# Packing Against F64: Mutations in a Minibinder for a Spiroplasma Isomerase

F64 of the target is an aromatic side chain on a loop, and a binder has to cover it. The target is a sugar-phosphate isomerase of the RpiB/LacA/LacB family from an unclassified Spiroplasma, and the sequence shown may be one domain of it. Near F64 lie more greasy residues, I66, F69 and M70, with the lysines K44 and K74 and the acidic E62 around them.

Target sequence: MKIAIGALNVSKEYYEELVKFIEKELKLTVSSKFVDENIVKVNKKINSLLENKFVDLAVMIEPFGIASFMIGSKNKNVICAPACDELTAKMTKRHNNSNLLIIASAITGLEMAKQISKNFLTTPYDGGRHQVRVDMLKSLLEGE

The binder is a 94-residue helical minibinder. Its helix 4 and helix 5 supply nearly all the contacts: L56, M57 and L89 cover F64, while A64, A81 and M82 meet M70.

Starting design: GFDFFDAFNDLFDSDDFSDGFADFFSSLADDSPEAKRVASSFEKLLKKMSPKSAKLMLKELKLAFEEMKEYGFSPKDILQAMEIALTYLDKAFR

Predicted complex (target, then binder):
């Protein structure tokens, strides 16, 4: 599973702590990292990585999450999950086809962001819509 | 013509800028239900924010709105995306 993480400069310290959590505690590899002052530029890079399937999942960190959601929603290959506590629970149970998590760093505390990221990146284990479909097919066949 | 960001700058100079924001969003799409829902969601969020945070959020919102218009999204589609994002942010403010 390949992961991209992007952030605005104003959220850089929050981003660094979250990347550390993902790599050290979740033991996941972040293959692409972007921090920039321009929210459009970062989101275009993140959206491109998802669209071209260079990464399976992405996390975008910015103060409010609104801009990233609006930009990502124009890309048919990007399924945005806006920052929300209820969204974390729904993403693990109802919206398993989302591939971009958006965290509002000015609103969501860092410890909550760690839990949201864990649920997004590790449920199902490879965190992707593709893996969930494979697991469902195996379950239906009872052979795997 | 009407400049969304200039209108918001004027609103930040007033003591009651949350009401001004509701009027502003209503003016973007006339009587559209989308505009009314966005304005309502935004007003709830503003009650939980400092003026500095609100100004930063509106600046980022304007940039995203302009990009979506440039890509040919209708105002209705843009407002629907905005309403969903604002609703999630309001719930995260706990």
């Amino acid at each position: 599973m390949k992961i991209a993480i992007g952030a605005l400069n104003v959220s850089k310290e929050y981003y660094e702590e979250l990347v550390k959590f993902i790599e050290k505690e979740l033991k996941l590899t972040v293959s692409s990292k972007f921090v920039d002052e321009n929210i459009v530029k970062v989101n275009k890079k993140i959206n491109s990585l998802l669209e071209n399937k260079f990464v399976d999942l992405a996390v975008m960190i910015e103060p409010f999450g609104i801009a990233s959601f609006m930009i990502g929603s124009k890309n048919k290959n990007v399924i945005c999950a806006p920052a929300c506590d209820e969204l974390t629970a729904k993403m693990t149970k109802r919206h398993n086809n989302s591939n971009l998590l958006i965290i509002a760093s000015a609103i969501t505390g860092l410890e909550m962001a760690k839990q949201i990221s864990k649920n997004f990146l590790t449920t199902p284990y490879d965190g992707g819509r593709h893996q969930v479909r494979v697991d469902m097919l195996k379950s239906l066949l009872e052979g795997e | 013509g009407f400049d969304f960001f200039d209108a918001f700058n004027d609103l930040f100079d007033s003591d009651d800028f949350s009401d001004g924001f509701a009027d502003f969003f209503s003016s973007l799409a006339d009587d559209s239900p989308e505009a009314k829902r966005v304005a309502s969601s935004f007003e709830k969020l503003l009650k939980k924010m400092s003026p500095k945070s609100a100004k930063l959020m509106l600046k980022e919102l304007k940039l995203a709105f302009e990009e979506m218009k440039e890509y040919g999204f209708s105002p209705k589609d843009i407002l629907q995306a905005m309403e969903i994002a604002l609703t999630y942010l309001d719930k995260a403010f706990r």

Structures and outcomes here are all computed, never measured; they are plausible but unverified. Each mutant is compared with the running best and replaces it only if predicted to be better.

## Y71→E

Problem. Y71 lies on helix 4 of the binder and makes only slight contact with the target's K44. The mutation swaps a large aromatic ring for a negatively charged side chain. Hey, Y71→E: good idea or bad idea for binding?

Solution. Good idea; affinity is predicted to rise, and E71 is carried forward. E71 now forms a salt bridge with K44. The likely reason is charge: an acid suits a lysine better than a neutral ring does.

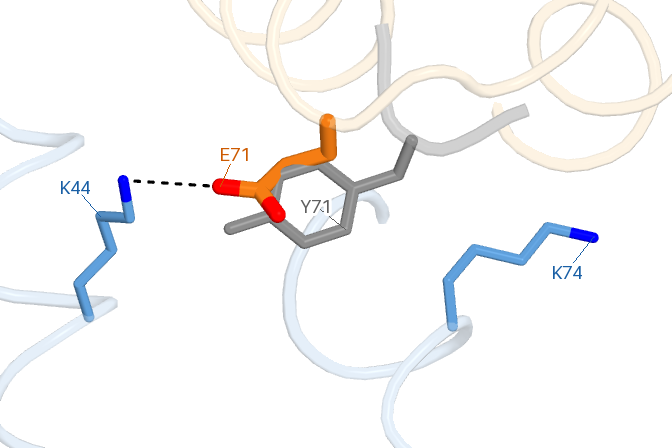
Y71→E beside target residues K44 and K74, with the old side chain in gray, the new one in orange and the target's residues in blue. The close-ups each come from a single predicted structure, whose polar contacts are dashed; only those that persist from model to model count as bonds in the text.

## K91→A

Problem. K91 is on helix 5. It pairs with the target's E86 in the starting design, but holds no steady target contact in the running best. The mutation removes its charge and most of its length. Label the K91→A mutant as gain, loss or neutral with respect to binding.

Solution. Neutral, by prediction, so K91 stays. A91 has no steady target contact either. With nothing firm to lose, a flat result is probably what one should expect.

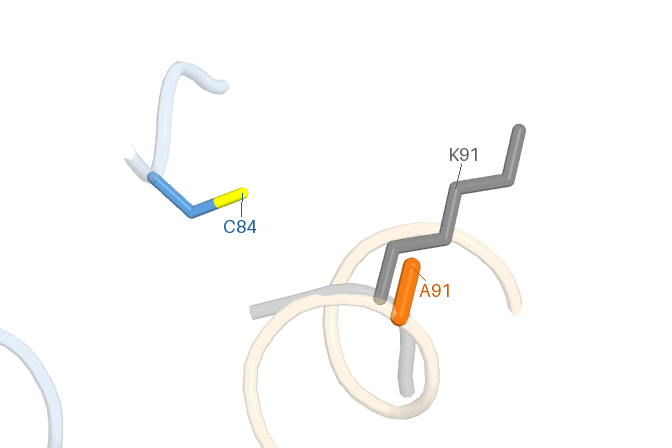
K91→A, with target residue C84 drawn.

## L56→I

Problem. L56, on helix 4, packs against F64 of the target. Isoleucine is just as greasy and about as large, but branches closer to the backbone. Verdict on L56→I?

Solution. Neutral: predicted binding is about the same, and L56 is kept. I56 still packs against F64. The likely reason is that the two side chains offer similar greasy bulk.

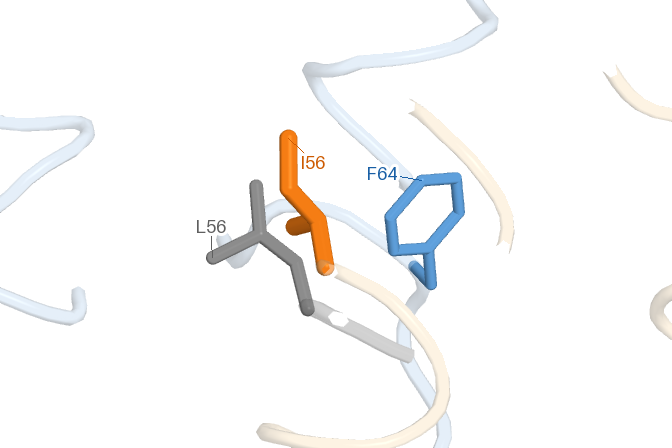
L56→I against target residue F64.

## S53→T and F65→M

Problem. Both residues are on helix 4. S53 lightly touches the target's F64, and F65 lightly touches M70. The first mutation adds a methyl group; the second trades a ring for a flexible chain. Would this double mutant bind the target better or worse than the running best?

Solution. Neither; it is expected to bind about the same, and the running best stands. T53 packs more fully on F64, and E60 gains contacts with I66 and A67, but M49 loses its packing on F64. M65 still only grazes M70. The gains and the loss may offset each other.

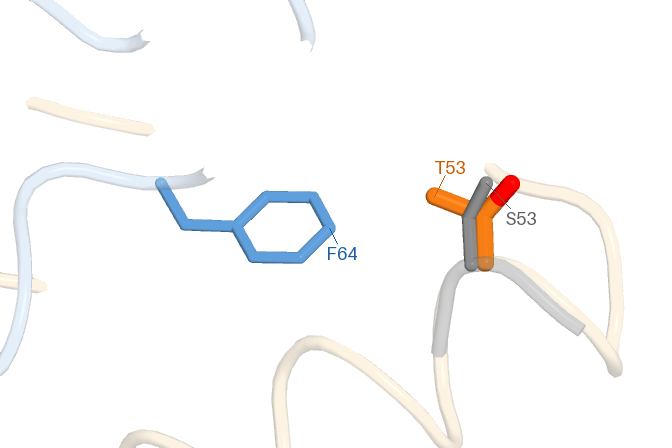
S53→T near target residue F64.

## F73→H and D77→Y

Problem. F73, in the loop after helix 4, packs on the target's K74. D77, at the start of helix 5, touches K74 lightly. The mutations put a smaller, more polar ring at 73 and a large aromatic with a hydroxyl at 77. Do they disrupt the binder's association with the target?

Solution. No, association is predicted to be unaffected, and neither mutation is kept. H73 still packs on K74. Y77 packs there too and hydrogen-bonds to the backbone of S73, while E71 gains a salt bridge with K74. Why these added contacts bring no predicted benefit is not clear from the model.

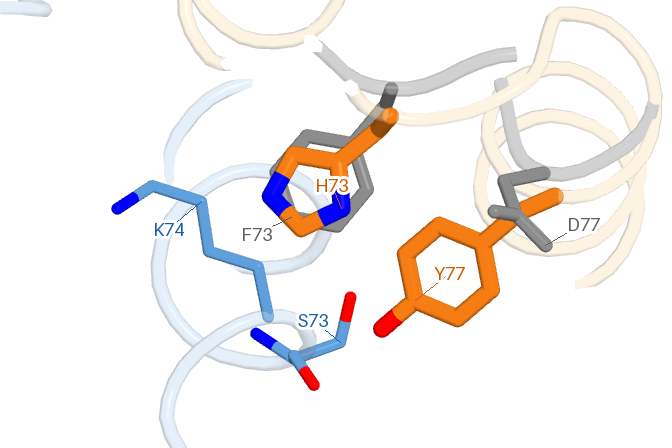
D77→Y and F73→H near target residues S73 and K74.

## S41→L and F73→M

Problem. S41, on helix 3, has no steady contact with the target. F73 packs on K74. The mutations make 41 greasy and replace the ring at 73 with a flexible, unbranched chain. Hey, S41→L with F73→M: good idea or bad idea for binding?

Solution. Good idea; predicted affinity rises, and both mutations join the running best. M73 keeps the packing on K74, and L41 still makes no steady target contact. The contacts hardly change, so they do not explain the gain or show which mutation brings it.

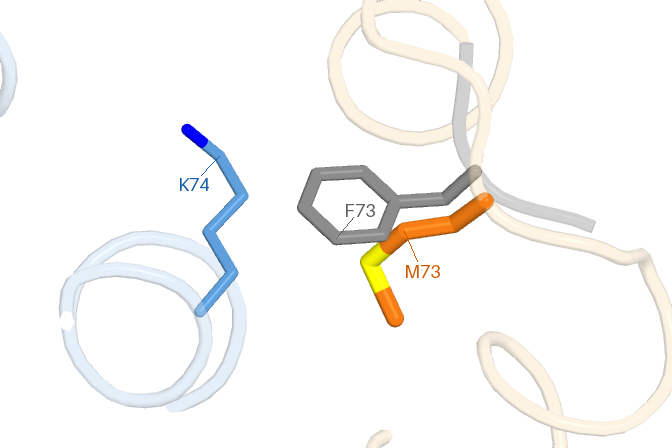
F73→M beside target residue K74.

## E60→T

Problem. E60, on helix 4, packs on the target's L8 but sits near E62, which carries the same negative charge. Threonine is shorter and neutral. Label the E60→T mutant as gain, loss or neutral with respect to binding.

Solution. Neutral, according to the model, and E60 remains. T60 removes the like charge but makes only glancing contact with L8, I39, E62 and A67. Relief from repulsion may be offset by thinner packing.

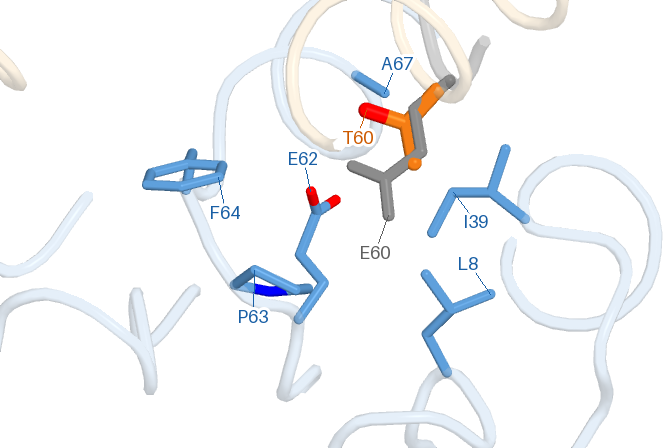
E60→T among target residues L8, I39, E62, P63, F64 and A67.

## F65→Y

Problem. F65, on helix 4, grazes M70 of the target at most. Tyrosine keeps the ring and adds a hydroxyl. Verdict on F65→Y?

Solution. Neutral; predicted binding holds steady and F65 stays. Y65 also just grazes M70. A residue so marginal to the interface probably has little influence on it.

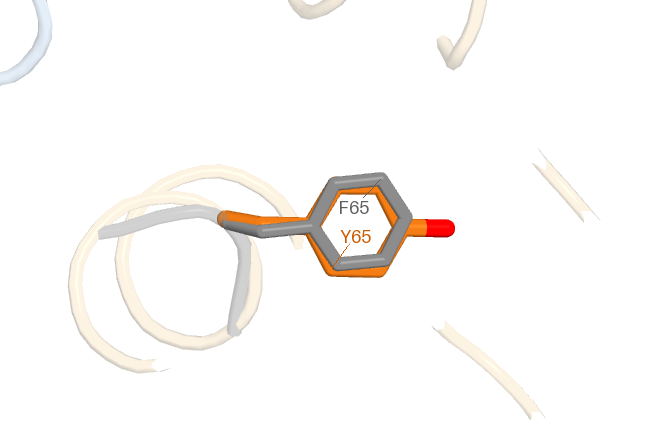
F65→Y, with no target residue close enough to be drawn.

## E60→R and A85→E

Problem. E60 packs on L8 near the acidic E62. A85, on helix 5, packs on the target's I66 and F69. The mutations reverse the charge at 60 and place a charged side chain at 85. Would this double mutant bind the target better or worse than the running best?

Solution. Worse, and by a large margin, in the prediction; both mutations are dropped. The model finds no binding arrangement it trusts, so there are no new contacts to read. A charge at 85, facing greasy I66 and F69, is a plausible cause, but the pair was not separated.

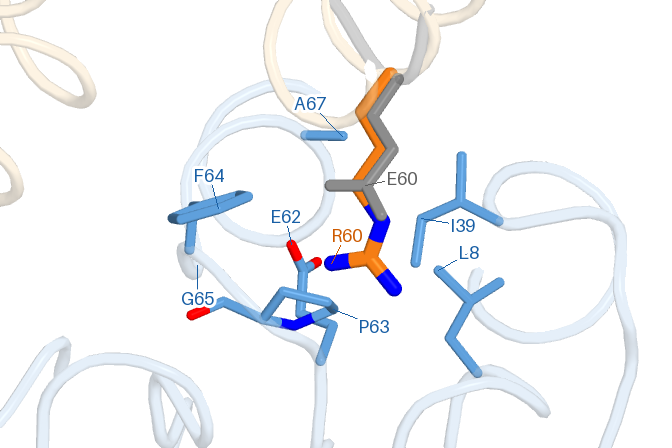
E60→R laid onto the earlier design's pose, with target residues L8, I39, E62, P63, F64, G65 and A67.

## M57→W and E60→M

Problem. M57, on helix 4, packs on F64 and I66 of the target; E60 packs on L8 near E62. The mutations put a bulky double ring at 57 and a greasy chain at 60. Do they disrupt the binder's association with the target?

Solution. Yes, association is predicted to be severely disrupted, and the running best is unchanged. Again the model settles on no reliable complex. Tryptophan may be too large for the space M57 fills, though the blame cannot be divided between the two mutations.

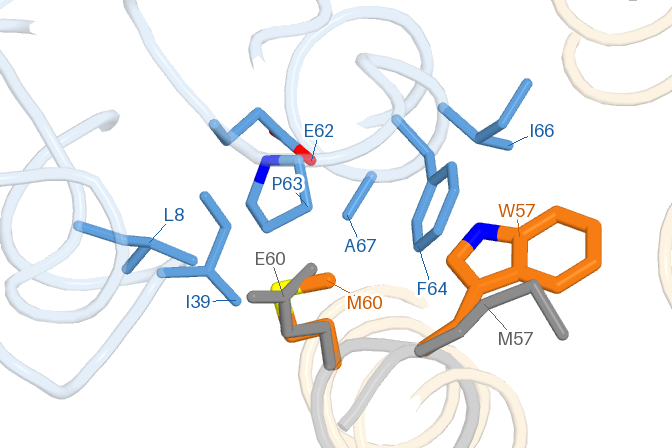
E60→M and M57→W near target residues L8, I39, E62, P63, F64, I66 and A67.

## A85→G

Problem. A85 packs on I66 and F69 of the target. Glycine removes its methyl group, leaving no side chain. Hey, A85→G: good idea or bad idea for binding?

Solution. Good idea; affinity is predicted to rise, and G85 is carried forward. Yet G85 only brushes I66 and F69, M68 no longer packs on K74, and Y88 no longer packs on F69. The listed contacts shrink, so they do not explain the gain; relief of crowding is one possibility.

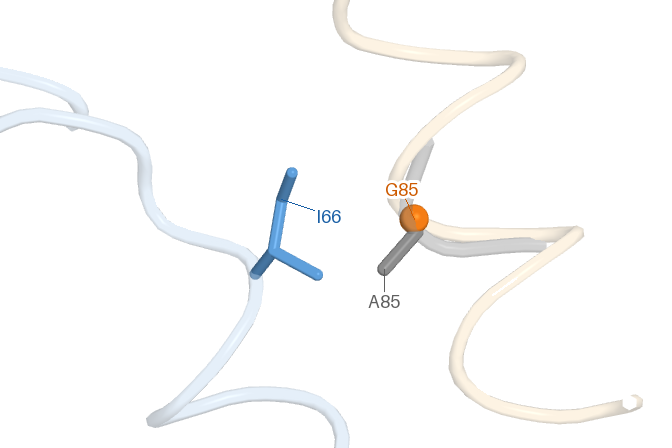
A85→G beside target residue I66, with the old binder laid onto the new pose.

## S53→V and E71→V

Problem. S53 now packs on F64 of the target, and E71 forms salt bridges with K44 and K74. Valine at both positions adds greasy surface at 53 and removes the charge at 71. Label this double mutant as gain, loss or neutral with respect to binding.

Solution. Loss, as predicted, so S53 and E71 remain. V53 still packs on F64, and V71 still packs on K74, but both salt bridges are gone. Losing the acid between two lysines is the likelier cause, though V53 was not tested alone.

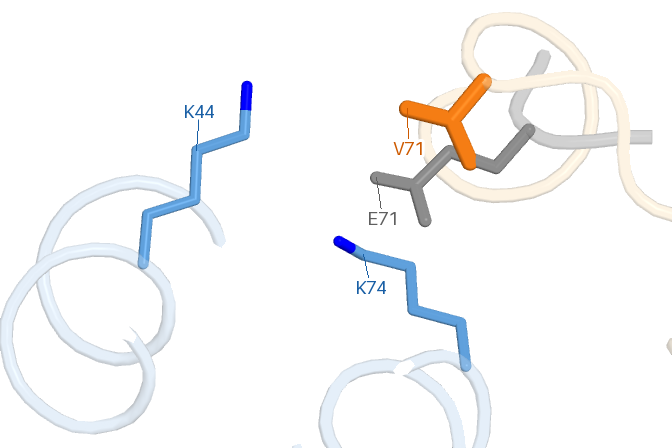
E71→V beside target residues K44 and K74.

## S53→K and M68→L

Problem. S53 packs on F64, and M68, also on helix 4, packs on M70 of the target. The mutations introduce a long, positively charged chain at 53 and a branched greasy one at 68. Verdict on S53→K with M68→L?

Solution. Beneficial, by prediction, and both are carried forward. K53 keeps its packing on F64, L68 reaches K74 as well as M70, and Y88 gains C84, though E71 loses its salt bridge with K74. The wider greasy contact of L68 may help, but the two mutations cannot be told apart.

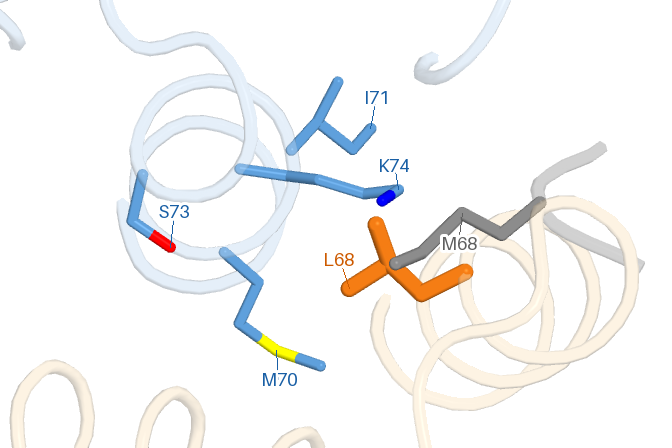
M68→L near target residues M70, I71, S73 and K74.

## L61→D and L63→A

Problem. On helix 4, L61 packs on the target's I66 and L63 packs on I39. The mutations place a negative charge at 61 and trim 63 to a methyl group. Would this double mutant bind the target better or worse than the running best?

Solution. Better than the running best, the model predicts, and both mutations are kept. D61 still packs on I66, A63 only skims I39 and V40, and E60 gains P63. An acid beside isoleucine is not an obvious improvement, and these contacts do not account for the gain.

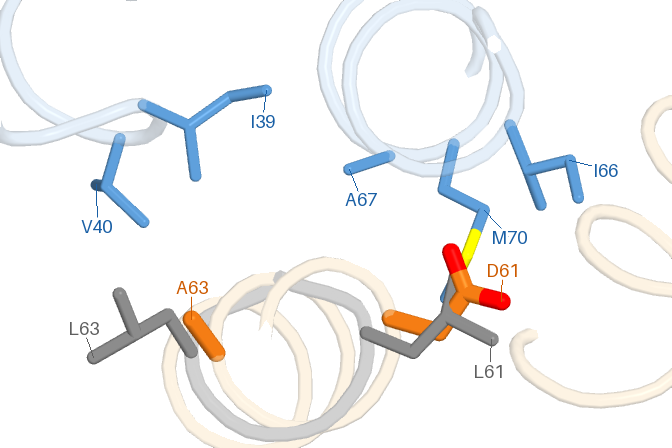
L61→D and L63→A near target residues I39, V40, I66, A67 and M70.

## D30→A and A81→L

Problem. D30, in a loop, has no steady target contact. A81, on helix 5, packs on M70 of the target. The mutations remove a charge at 30 and add greasy bulk at 81. Do they disrupt the binder's association with the target?

Solution. No, association is expected to be unaffected, and D30 and A81 stay. A30 remains out of steady contact, while L81 packs on S73 instead of M70. The extra bulk seems to exchange one contact for another.

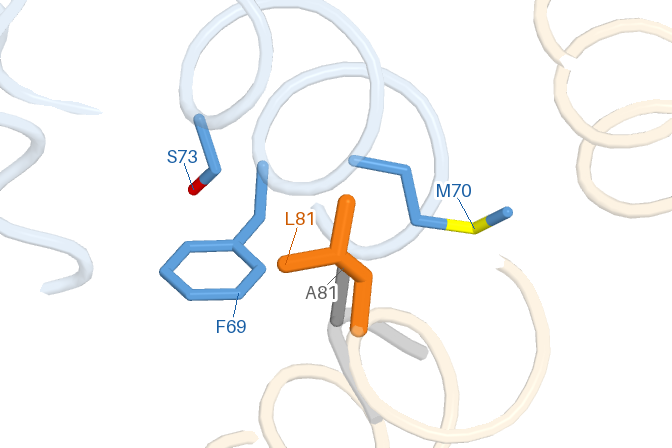
A81→L near target residues F69, M70 and S73.

## E60→H and F93→M

Problem. E60 packs on L8 and P63, still close to the target's E62. F93, near the end of helix 5, packs on I107. The mutations replace the acid with a ring that is not negatively charged, and an aromatic with a flexible chain. Hey, E60→H with F93→M: good idea or bad idea for binding?

Solution. Neither, really; predicted binding holds steady and the running best stands. H60 packs on L8, I39 and P63, and M93 keeps I107. Similar packing probably matters more here than removing the like charge.

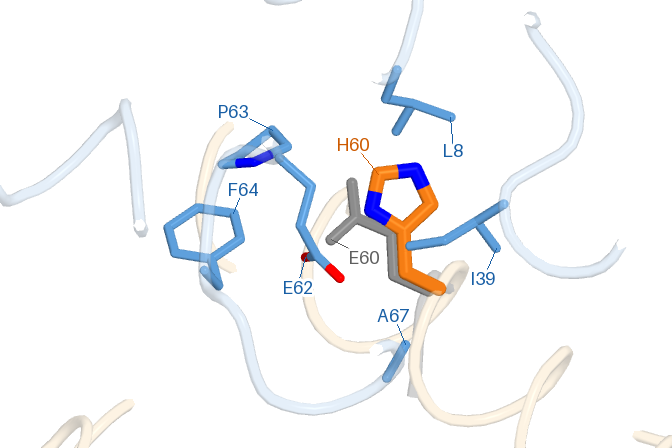
E60→H among target residues L8, I39, E62, P63, F64 and A67.

## The Final Design

The overall best is the mutant carrying S41→L, S53→K, L61→D, L63→A, M68→L, Y71→E, F73→M and A85→G. It is predicted to bind far better than the starting design.

Final design: GFDFFDAFNDLFDSDDFSDGFADFFSSLADDSPEAKRVASLFEKLLKKMSPKKAKLMLKEDKAAFEELKEEGMSPKDILQAMEIGLTYLDKAFR

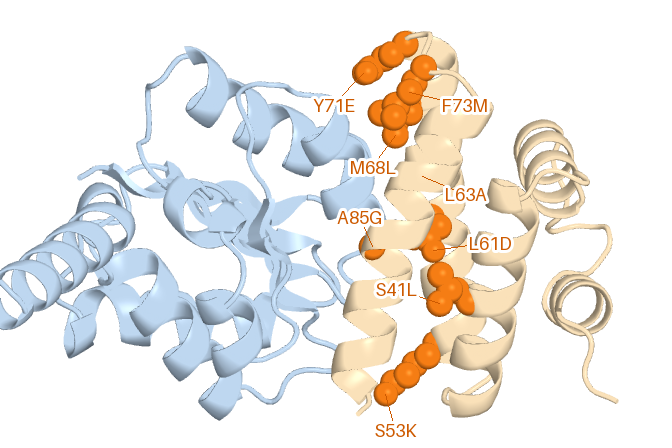
The whole final complex, with the target in pale blue, the binder in pale orange and the side chains that differ from the start as orange spheres.

## What This Target Wants from a Binder

The predictions favor a greasy core on helices 4 and 5. L56, M57 and L89 cover the target's F64, and isoleucine serves as well as leucine at 56. M57 is best left alone, since the one mutant that changed it, to tryptophan alongside E60→M, fails badly in the model.

At 71, beside K44 and K74, an acid is favored: glutamate improves on tyrosine, and the double mutant with valine there does worse. Position 73 needs a side chain that packs on K74; methionine appears in a winning pair. At 68, leucine does too, reaching both M70 and K74.

Position 85 favors very little bulk. Glycine beats alanine, and glutamate appears in a mutant that fails. Position 60 tolerates glutamate, threonine or histidine, so its nearness to E62 seems to cost little; arginine and methionine there appear only in failed pairs. Lysine at 53 and aspartate at 61 come from successful pairs, so their own shares remain uncertain. Changes at 65 and 91, which have little or no steady hold on the target, are predicted to matter little.